# Substitutions in a nanobody against a Caulobacterales STAS domain

The target was a STAS domain-containing protein from Caulobacterales.

Target sequence: MSVVESRSISFAGEATISNIGQAHEQLGALLREREAVIIDIKDLTETDLTFVQLLESARRKASEIGVGFSLNQPAAGSLLEVLRRGGFLDDATSDRATFWLQGAAQ

Starting nanobody, numbered sequentially: QVQLQESGGGLVQPGGSLRLSCAASGFNFSGGTVGWFRQAPGKEREFVAASNGINGSTNYADSVKGRFTISTDNAKNTVYLQMNSLNSGDTAVYYCAADGRIIALNIGAVEWEYWGQGTQVTVSS

A model of the two together, with the target as the first chain:
């Protein structure tokens, strides 16, 4: 069994429409290389719907092509509030809710 | 245990060139983000350049774009900073830094995990 490498990619500080464009390119490149991706949100402090949509798009693509894609921790703080207001967590049993919450209570 | 060791600093005339090197042990540059910061006397440390393992993606501070080039040699686990067209504003202690994650955003503002001891670059006529 060869080691399946995973890459941790950090979104720290602000992750919003004002600065998210480069992250889209980086996530696309990681997925094309078929390396498992861990999204590190430990130091994320401010975010918006654009970041959520970026990760949702990447999650769906990763599932489609069979590449691992996960958060390093459950969504919290500003991110959790954006998810709640956007209705992303309305179906707690969905693959989407599982990705964002990892079994944590809302 | 991660250690980063810079070398190649020194005195150079304006318009000159210098190449900095940073050798790492206990850390694999190809798996994360590696880069350079600098700190002039009495100023805050500022971002200079970074490279990550995604297709050799690089980032530069505006003040050095077109003059500085970051590169890596994964076989030697070493990162370089080629500095051309140096001016007095480039005088600083240059620090090698590394992080095990790909730093996607705010690369100059976030706290990186590992730091070297610094090497002095002085540009004077």
């Amino acid at each position: 069994m060869s080691v399946v490498e995973s890459r941790s990619i950090s979104f720290a500080g602000e992750a919003t429409i004002s600065n998210i464009g480069q992250a889209h390119e980086q996530l696309g490149a990681l997925l094309r290389e078929r390396e498992a991706v861990i999204i590190d949100i430990k130091d994320l402090t401010e975010t918006d719907l654009t970041f959520v949509q970026l990760l949702e798009s990447a999650r769906r693509k990763a599932s489609e092509i069979g590449v691992g894609f996960s958060l390093n921790q459950p969504a919290a703080g500003s991110l959790l509030e954006v998810l709640r207001r956007g209705g992303f967590l309305d179906d707690a049993t969905s693959d989407r809710a599982t990705f964002w919450l990892q079994g944590a209570a809302q | 245990q991660v250690q980063l060791q810079e070398s190649g600093g020194g005195l150079v005339q304006p318009g000159g060139s210098l190449r900095l090197s940073c050798a790492a042990s206990g850390f694999n540059f190809s798996g994360g983000t590696v880069g350079w910061f600098r700190q002039a006397p009495g100023k805050e440390r500022e971002f200079v350049a970074a490279s990550n393992g995604i297709n050799g993606s690089t980032n530069y501070a505006d003040s050095v774009k077109g003059r500085f080039t970051i590169s890596t040699d994964n076989a030697k686990n070493t990162v370089y900073l080629q500095m051309n067209s140096l001016n007095s504003g480039d005088t600083a202690v240059y620090y090698c830094a590394a992080d095990g994650r790909i730093i996607a955003l705010n690369i100059g503002a976030v706290e990186w995990e590992y730091w070297g001891q610094g090497t002095q670059v002085t540009v004077s006529s």

All structures and binding effects described here came from computation rather than measurement.

## G53->S/I54->F/I102->M/L105->M

G53->S/I54->F/I102->M/L105->M was predicted to weaken binding sharply. In the starting design, the first baseline, CDR2 residue I54 lay against the target's helical Q26 and L30. In CDR3, I102 met target I9, and L105 covered target F11, A15, N19 and I20. Reshaping these hydrophobic side chains may have spoiled the fit, but the candidate could not be placed reliably.

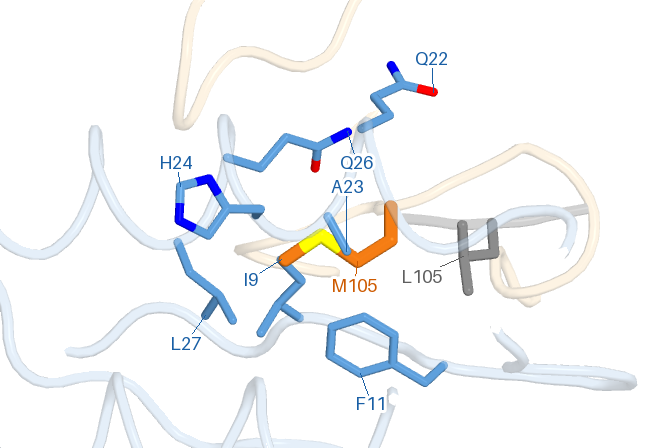
L105->M overlaid on the baseline pose near target F11, Q22 and A23, with the old side chain gray, the new orange and target residues blue. Each close-up shows one of several predicted models, with close polar atoms joined by dashes; the discussion ignores those that don't recur across predictions.

## S57->T/R101->K/I102->S

In the model, S57->T/R101->K/I102->S rendered the binder far less potent than the baseline. CDR3 residue R101 had formed salt bridges with target D40 and D43. Lysine kept the charge without the flat guanidinium group, and serine removed hydrophobic bulk beside target I9. Either could have mattered, though no trustworthy complex emerged.

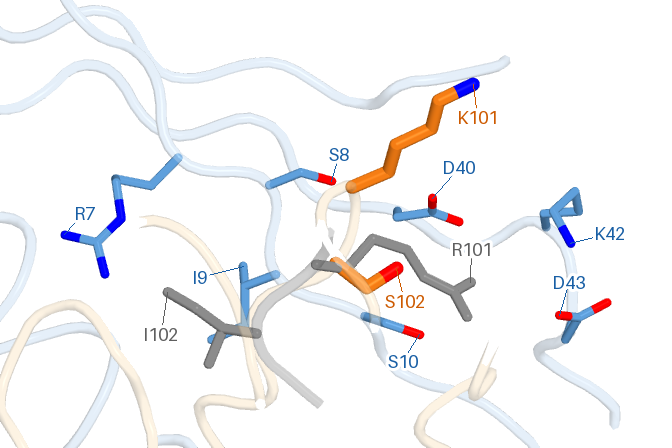
R101->K/I102->S on the baseline pose, beside target I9, D40 and D43.

## N52->S/I54->L/A104->R/L105->M

Much weaker binding was computed for N52->S/I54->L/A104->R/L105->M. CDR3 residue A104 had nestled against target I9 and F11 while its backbone bonded to that of target S10. Arginine was plausibly too large so close to that strand, although the new geometry was uncertain.

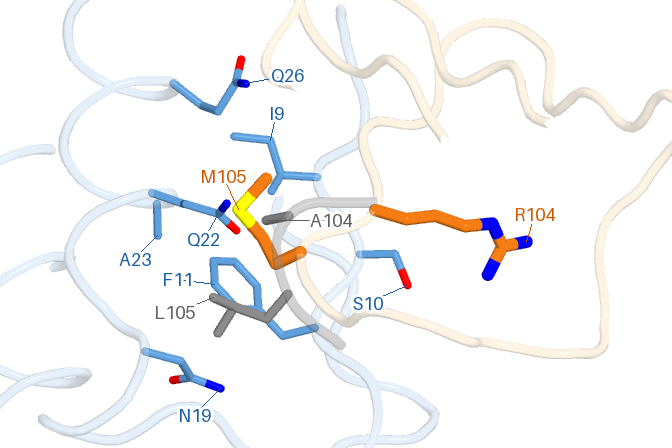
A104->R/L105->M with target I9, S10 and F11.

## I102->V/A104->R/L105->M

The predicted effect of I102->V/A104->R/L105->M on binding was strongly unfavorable, and the binder's placement was again unresolved. Sharing A104->R/L105->M with the previous candidate cast suspicion on that pair, both originally against target F11, without separating them.

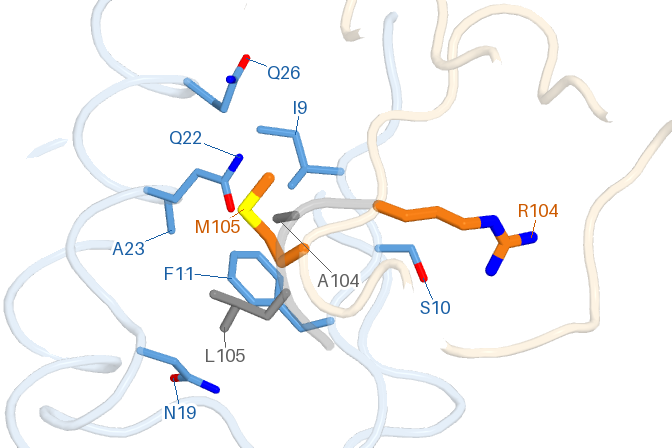
A104->R/L105->M near target F11, N19 and Q22.

## G31->F/I54->E/R101->S/N106->R

Introduced into the binder, G31->F/I54->E/R101->S/N106->R severely compromised the modelled affinity. It put a charge where I54 had met target L30 and removed the arginine paired with target D40. It also replaced CDR3's N106, which had hydrogen-bonded to the target backbone at A12 and E14. Without a dependable structure, each remained a possible cause.

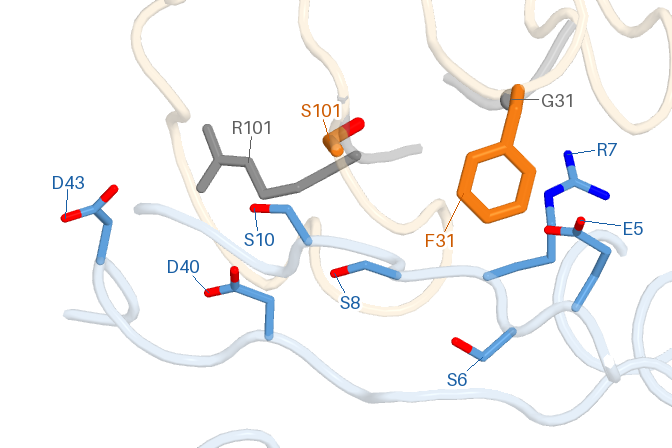
G31->F/R101->S on the baseline pose, with target R7, D40 and D43.

## G31->Y/I102->M/I103->V/L105->W

The G31->Y/I102->M/I103->V/L105->W variant lost much of its predicted affinity. CDR1 residue G31 had only grazed target R7, as CDR3's I103 had target S10, whereas L105 sat well within the interface. Tryptophan may have crowded the patch around target F11, but no reliable arrangement was found.

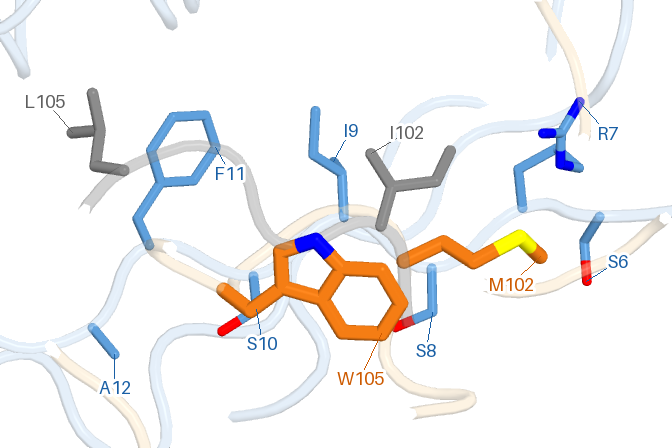
I102->M/L105->W on the baseline pose, along target S6 to A12.

## I102->L/A104->S/L105->F/V110->I

I102->L/A104->S/L105->F/V110->I greatly weakened computed binding and left the complex ill defined. These fairly conservative substitutions all affected CDR3 residues facing target S8 to A12, including V110 against target A12. Backbone pairing along this stretch may have left little freedom to accommodate several new shapes.

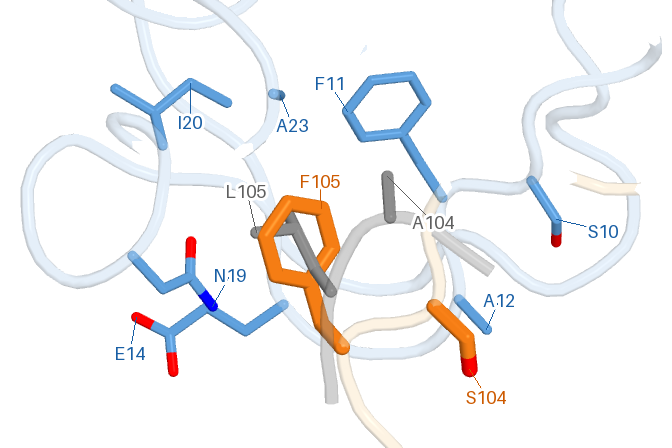
A104->S/L105->F beside target S10, F11 and I20.

## N52->H/N59->S/N106->Y

N52->H/N59->S/N106->Y was expected to make the binder much less potent. CDR2's N52 had only brushed target Q26, but N59 had hydrogen-bonded to target Q22, and N106 to the target's A12 and E14 backbone. A shorter serine and a bulky tyrosine might have missed those partners, though their positions could not be established.

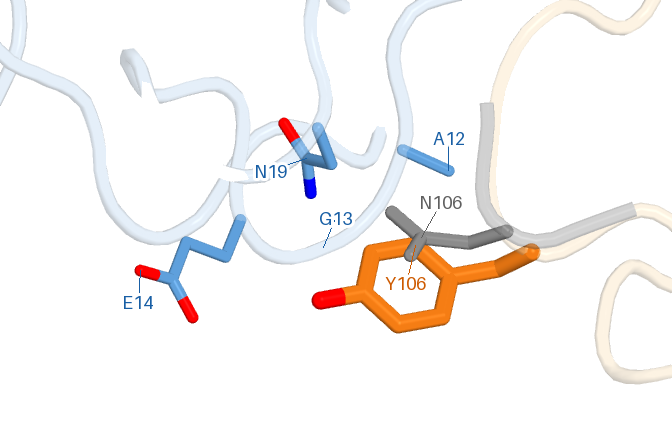
N106->Y beside target A12, G13 and E14.

## V34->M/N55->D/I102->V/L105->N

Tighter binding was computed for V34->M/N55->D/I102->V/L105->N, which became the baseline. N105 gave up leucine's packing against target F11 and A15, stayed against N19 and I20, and hydrogen-bonded to the backbone of A12 and E14. An amide plausibly suited this loop's available peptide groups. V102 kept its backbone pairing and its contact with target I9 while adding target Q26 and L30.

Binder I54 also reached target E33, and R101 lost its bridge to target D43. CDR1's M34 made no persistent contact, and CDR2's D55 sat near the similarly charged target E25. No single substitution could be credited.

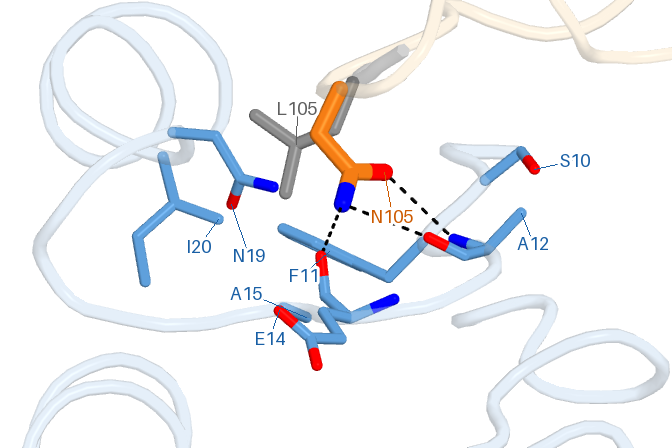
L105->N among target A12, E14, N19 and I20.

## S30->R/I54->L/N105->L

For S30->R/I54->L/N105->L, the modelled effect on binding was very unfavorable against the new baseline. CDR1 position 30 lost its backbone hydrogen bond to target R7, and L54 left target A29, L30 and E33. L105 regained target F11 and A15 and paired with the S10 backbone, which apparently did not offset those losses and the missing bonds to target A12 and E14.

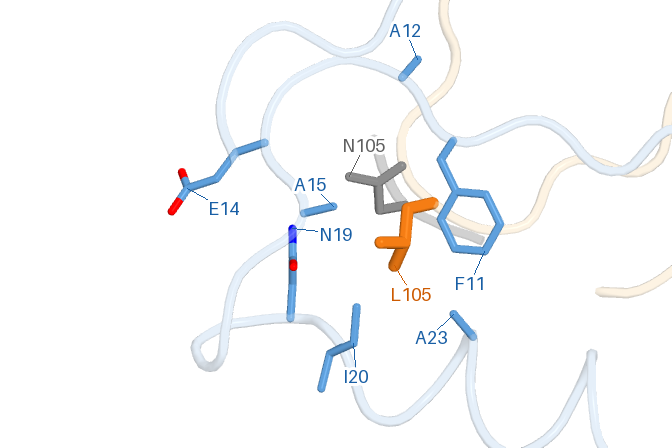
N105->L with target F11, A12, E14 and A15.

## N52->Y/I54->L/R101->H

With N52->Y/I54->L/R101->H, predicted affinity was badly compromised and no convincing complex formed. Histidine, shorter and mostly neutral, was unlikely to preserve R101's bridge to target D40. Leucine at binder position 54 may again have fitted the target helix poorly.

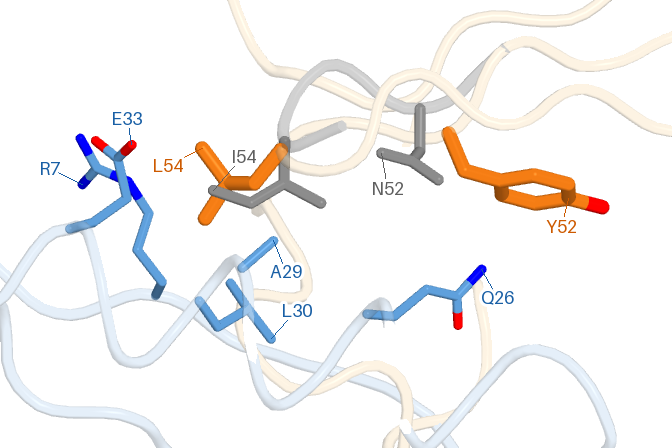
N52->Y/I54->L on the baseline pose, facing target Q26, L30 and E33.

## G31->W/I54->Y/R101->V/A104->T

The G31->W/I54->Y/R101->V/A104->T variant suffered a large loss of computed affinity. Valine could not form a salt bridge with target D40, threonine added a branch beside target I9 and F11, and large aromatics entered CDR1 and CDR2. The model was too uncertain to distinguish lost attraction from crowding.

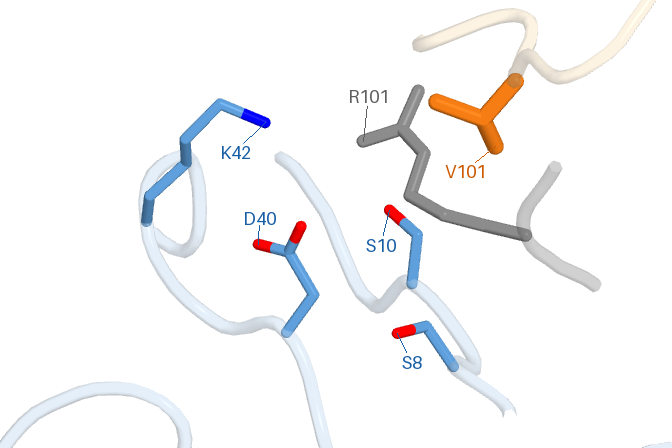
R101->V on the baseline pose, near target S8, S10 and D40.

## N52->D/N59->D/G100->S/R101->Q

N52->D/N59->D/G100->S/R101->Q was predicted to weaken binding markedly. Glutamine removed the positive charge facing target D40, while CDR2 gained carboxylates where it had skimmed target Q22 and Q26. A more negative binder may have suited this acid-rich surface poorly, though its contacts remained undetermined.

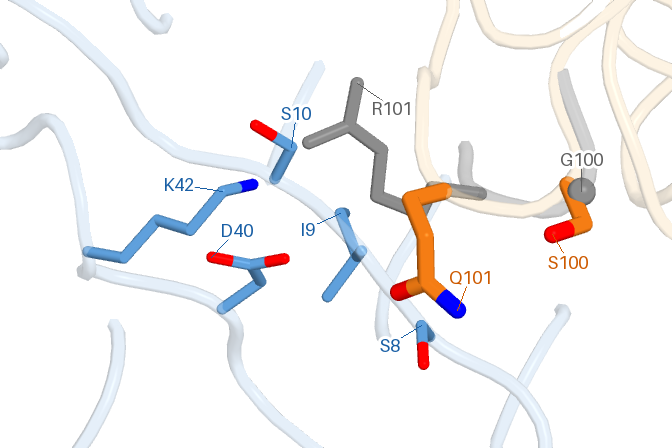
G100->S/R101->Q on the baseline pose, with target S8, S10 and D40.

## G100->T/V102->I/N105->L

As modelled, G100->T/V102->I/N105->L left the binder less potent than the baseline. CDR3's T100, like glycine, scarcely met target S8. I102 kept the backbone pairing but lost target Q26 and L30, and L105 traded bonds to target A12 and E14 for hydrophobic packing. These reversions supported the V102 and N105 pair, although a cost from threonine could not be excluded.

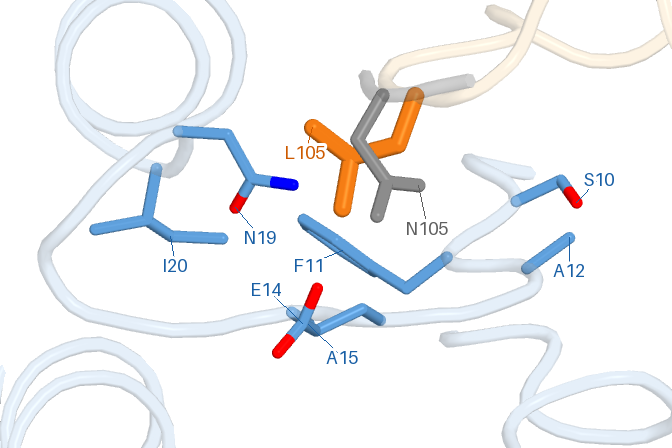
N105->L beside target F11, A12, E14 and N19.

## S30->R/S57->W/N59->T/R101->L

Far weaker binding was calculated for S30->R/S57->W/N59->T/R101->L, with no well-defined binding mode. Leucine offered no charge to target D40, and tryptophan added considerable bulk where CDR2's S57 had lightly touched target Q22 and Q26. Either might have disrupted the interface.

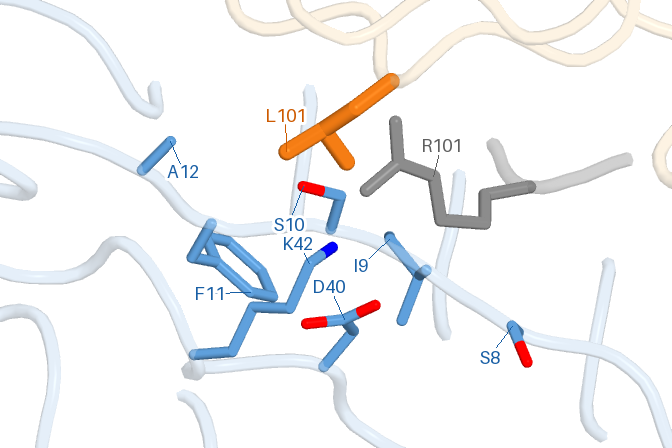
R101->L on the baseline pose, near target S10, D40 and K42.

## N52->I/D55->N/I103->M

The predicted effect of N52->I/D55->N/I103->M on binding was essentially null, so the baseline stayed. N55 removed the like-charge pairing with target E25, but all the new side chains made only glancing contacts, around target E25, Q26 and S10. These positions seemed peripheral, unless opposing effects had cancelled.

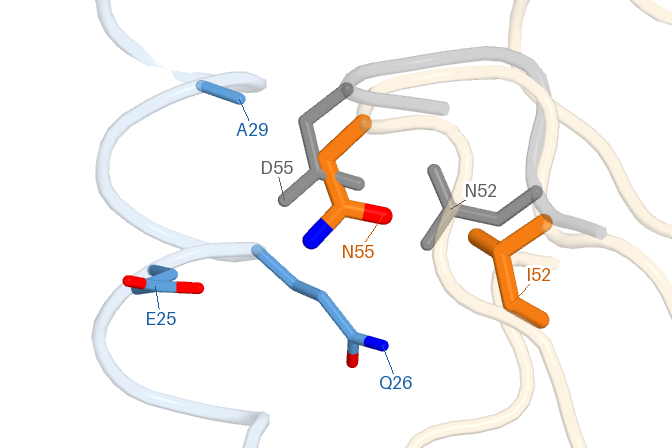
N52->I/D55->N facing target E25, Q26 and A29.

## D55->Q/R101->Q/N106->R

Introducing D55->Q/R101->Q/N106->R heavily compromised the expected affinity, and the binder found no credible position. Any relief of repulsion near target E25 was probably outweighed by removing R101's bridge to target D40, disturbing N106's bond to the target A12 backbone, or both.

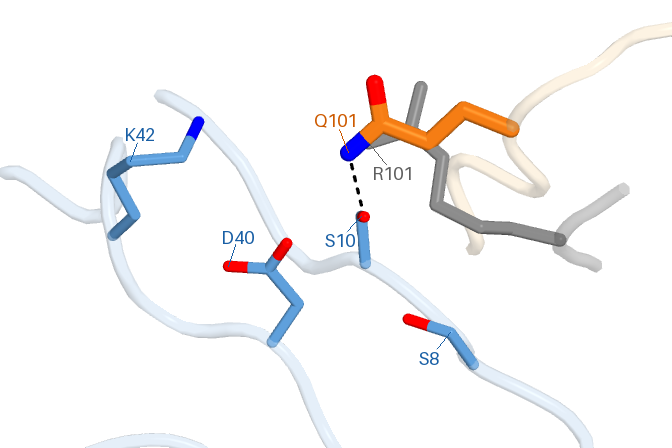
R101->Q with target S8, S10, D40 and K42.

## S30->R/G31->R/N52->A

The S30->R/G31->R/N52->A variant gained predicted affinity and became the baseline. Where glycine had hardly touched, R31 formed salt bridges with target E5 and E35, hydrogen-bonded to the target S6 backbone, and lay against target R7 despite their like charges. R30 kept the backbone bond to target R7 and added a bridge to target E33.

A52 remained marginal, while binder S57 and the T58 backbone gained hydrogen bonds to target Q26 and Q22, respectively. Charge complementarity was the likeliest explanation, but R30 had also appeared in losing candidates, so any benefit from it seemed to depend on context.

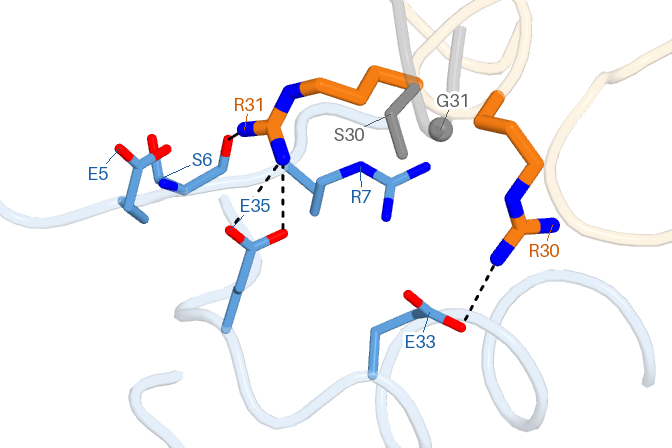
S30->R/G31->R among target E5, R7, E33 and E35.

## R31->I/S57->F/N106->G

R31->I/S57->F/N106->G weakened modelled binding drastically. I31 lost the bridges to target E5 and E35, and neighboring R30 let go of target R7 and E33. F57 exchanged a hydrogen bond for packing against target Q22 and Q26, while G106 no longer held target A12. R101 recovered its bridge to target D43, apparently too little to compensate.

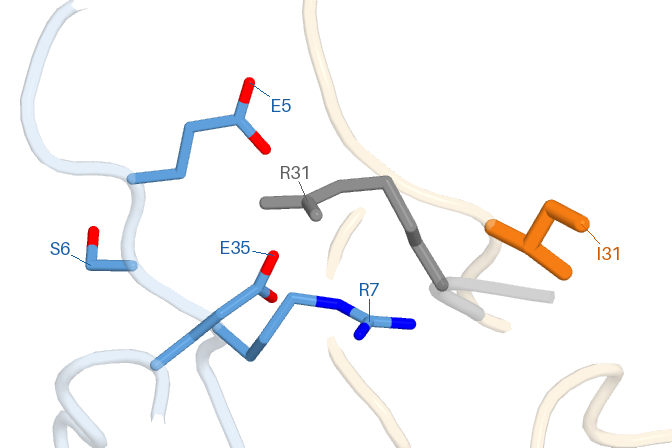
R31->I near target E5, S6, R7 and E35.

## The final design and what the target favored

The best design carried V34->M/N55->D/I102->V/L105->N together with S30->R/G31->R/N52->A. It was predicted to bind far better than the start, with a confidently modelled interface.

Final sequence: QVQLQESGGGLVQPGGSLRLSCAASGFNFRRGTMGWFRQAPGKEREFVAASAGIDGSTNYADSVKGRFTISTDNAKNTVYLQMNSLNSGDTAVYYCAADGRVIANNIGAVEWEYWGQGTQVTVSS

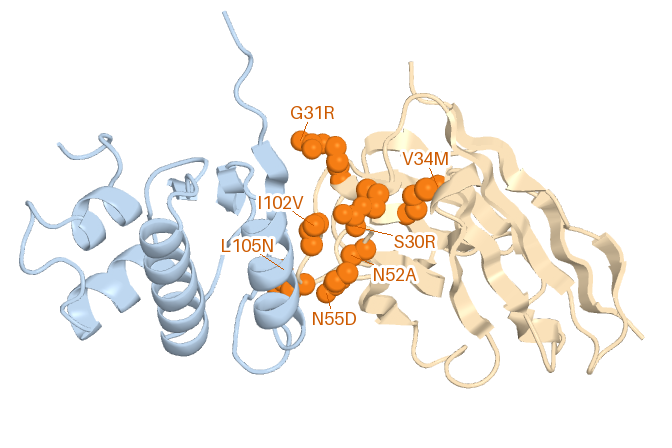
The final complex, with the target pale blue, the binder pale orange and side chains differing from the start as orange spheres.

The predictions favored a CDR3 paired with the target strand at S8 and S10, carrying compact hydrophobic side chains at V102 and A104. Flanking these, they favored arginine at 101 for target D40, and asparagines at 105 and 106 for the target's loop backbone around A12. In CDR1, arginines at 30 and 31 complemented target E33, E5 and E35. In CDR2, I54 supplied aliphatic packing against the target helix, while the small polar S57 and N59 bonded to target Q26 and Q22.

The predictions disfavored every candidate that replaced binder I54, N59, R101 or N106, enlarged A104, or put an aromatic at 31 or 105. Binder positions 52, 55 and 103 accepted some variation. Because substitutions always came in groups, these preferences remained inferences from the combinations and their contacts.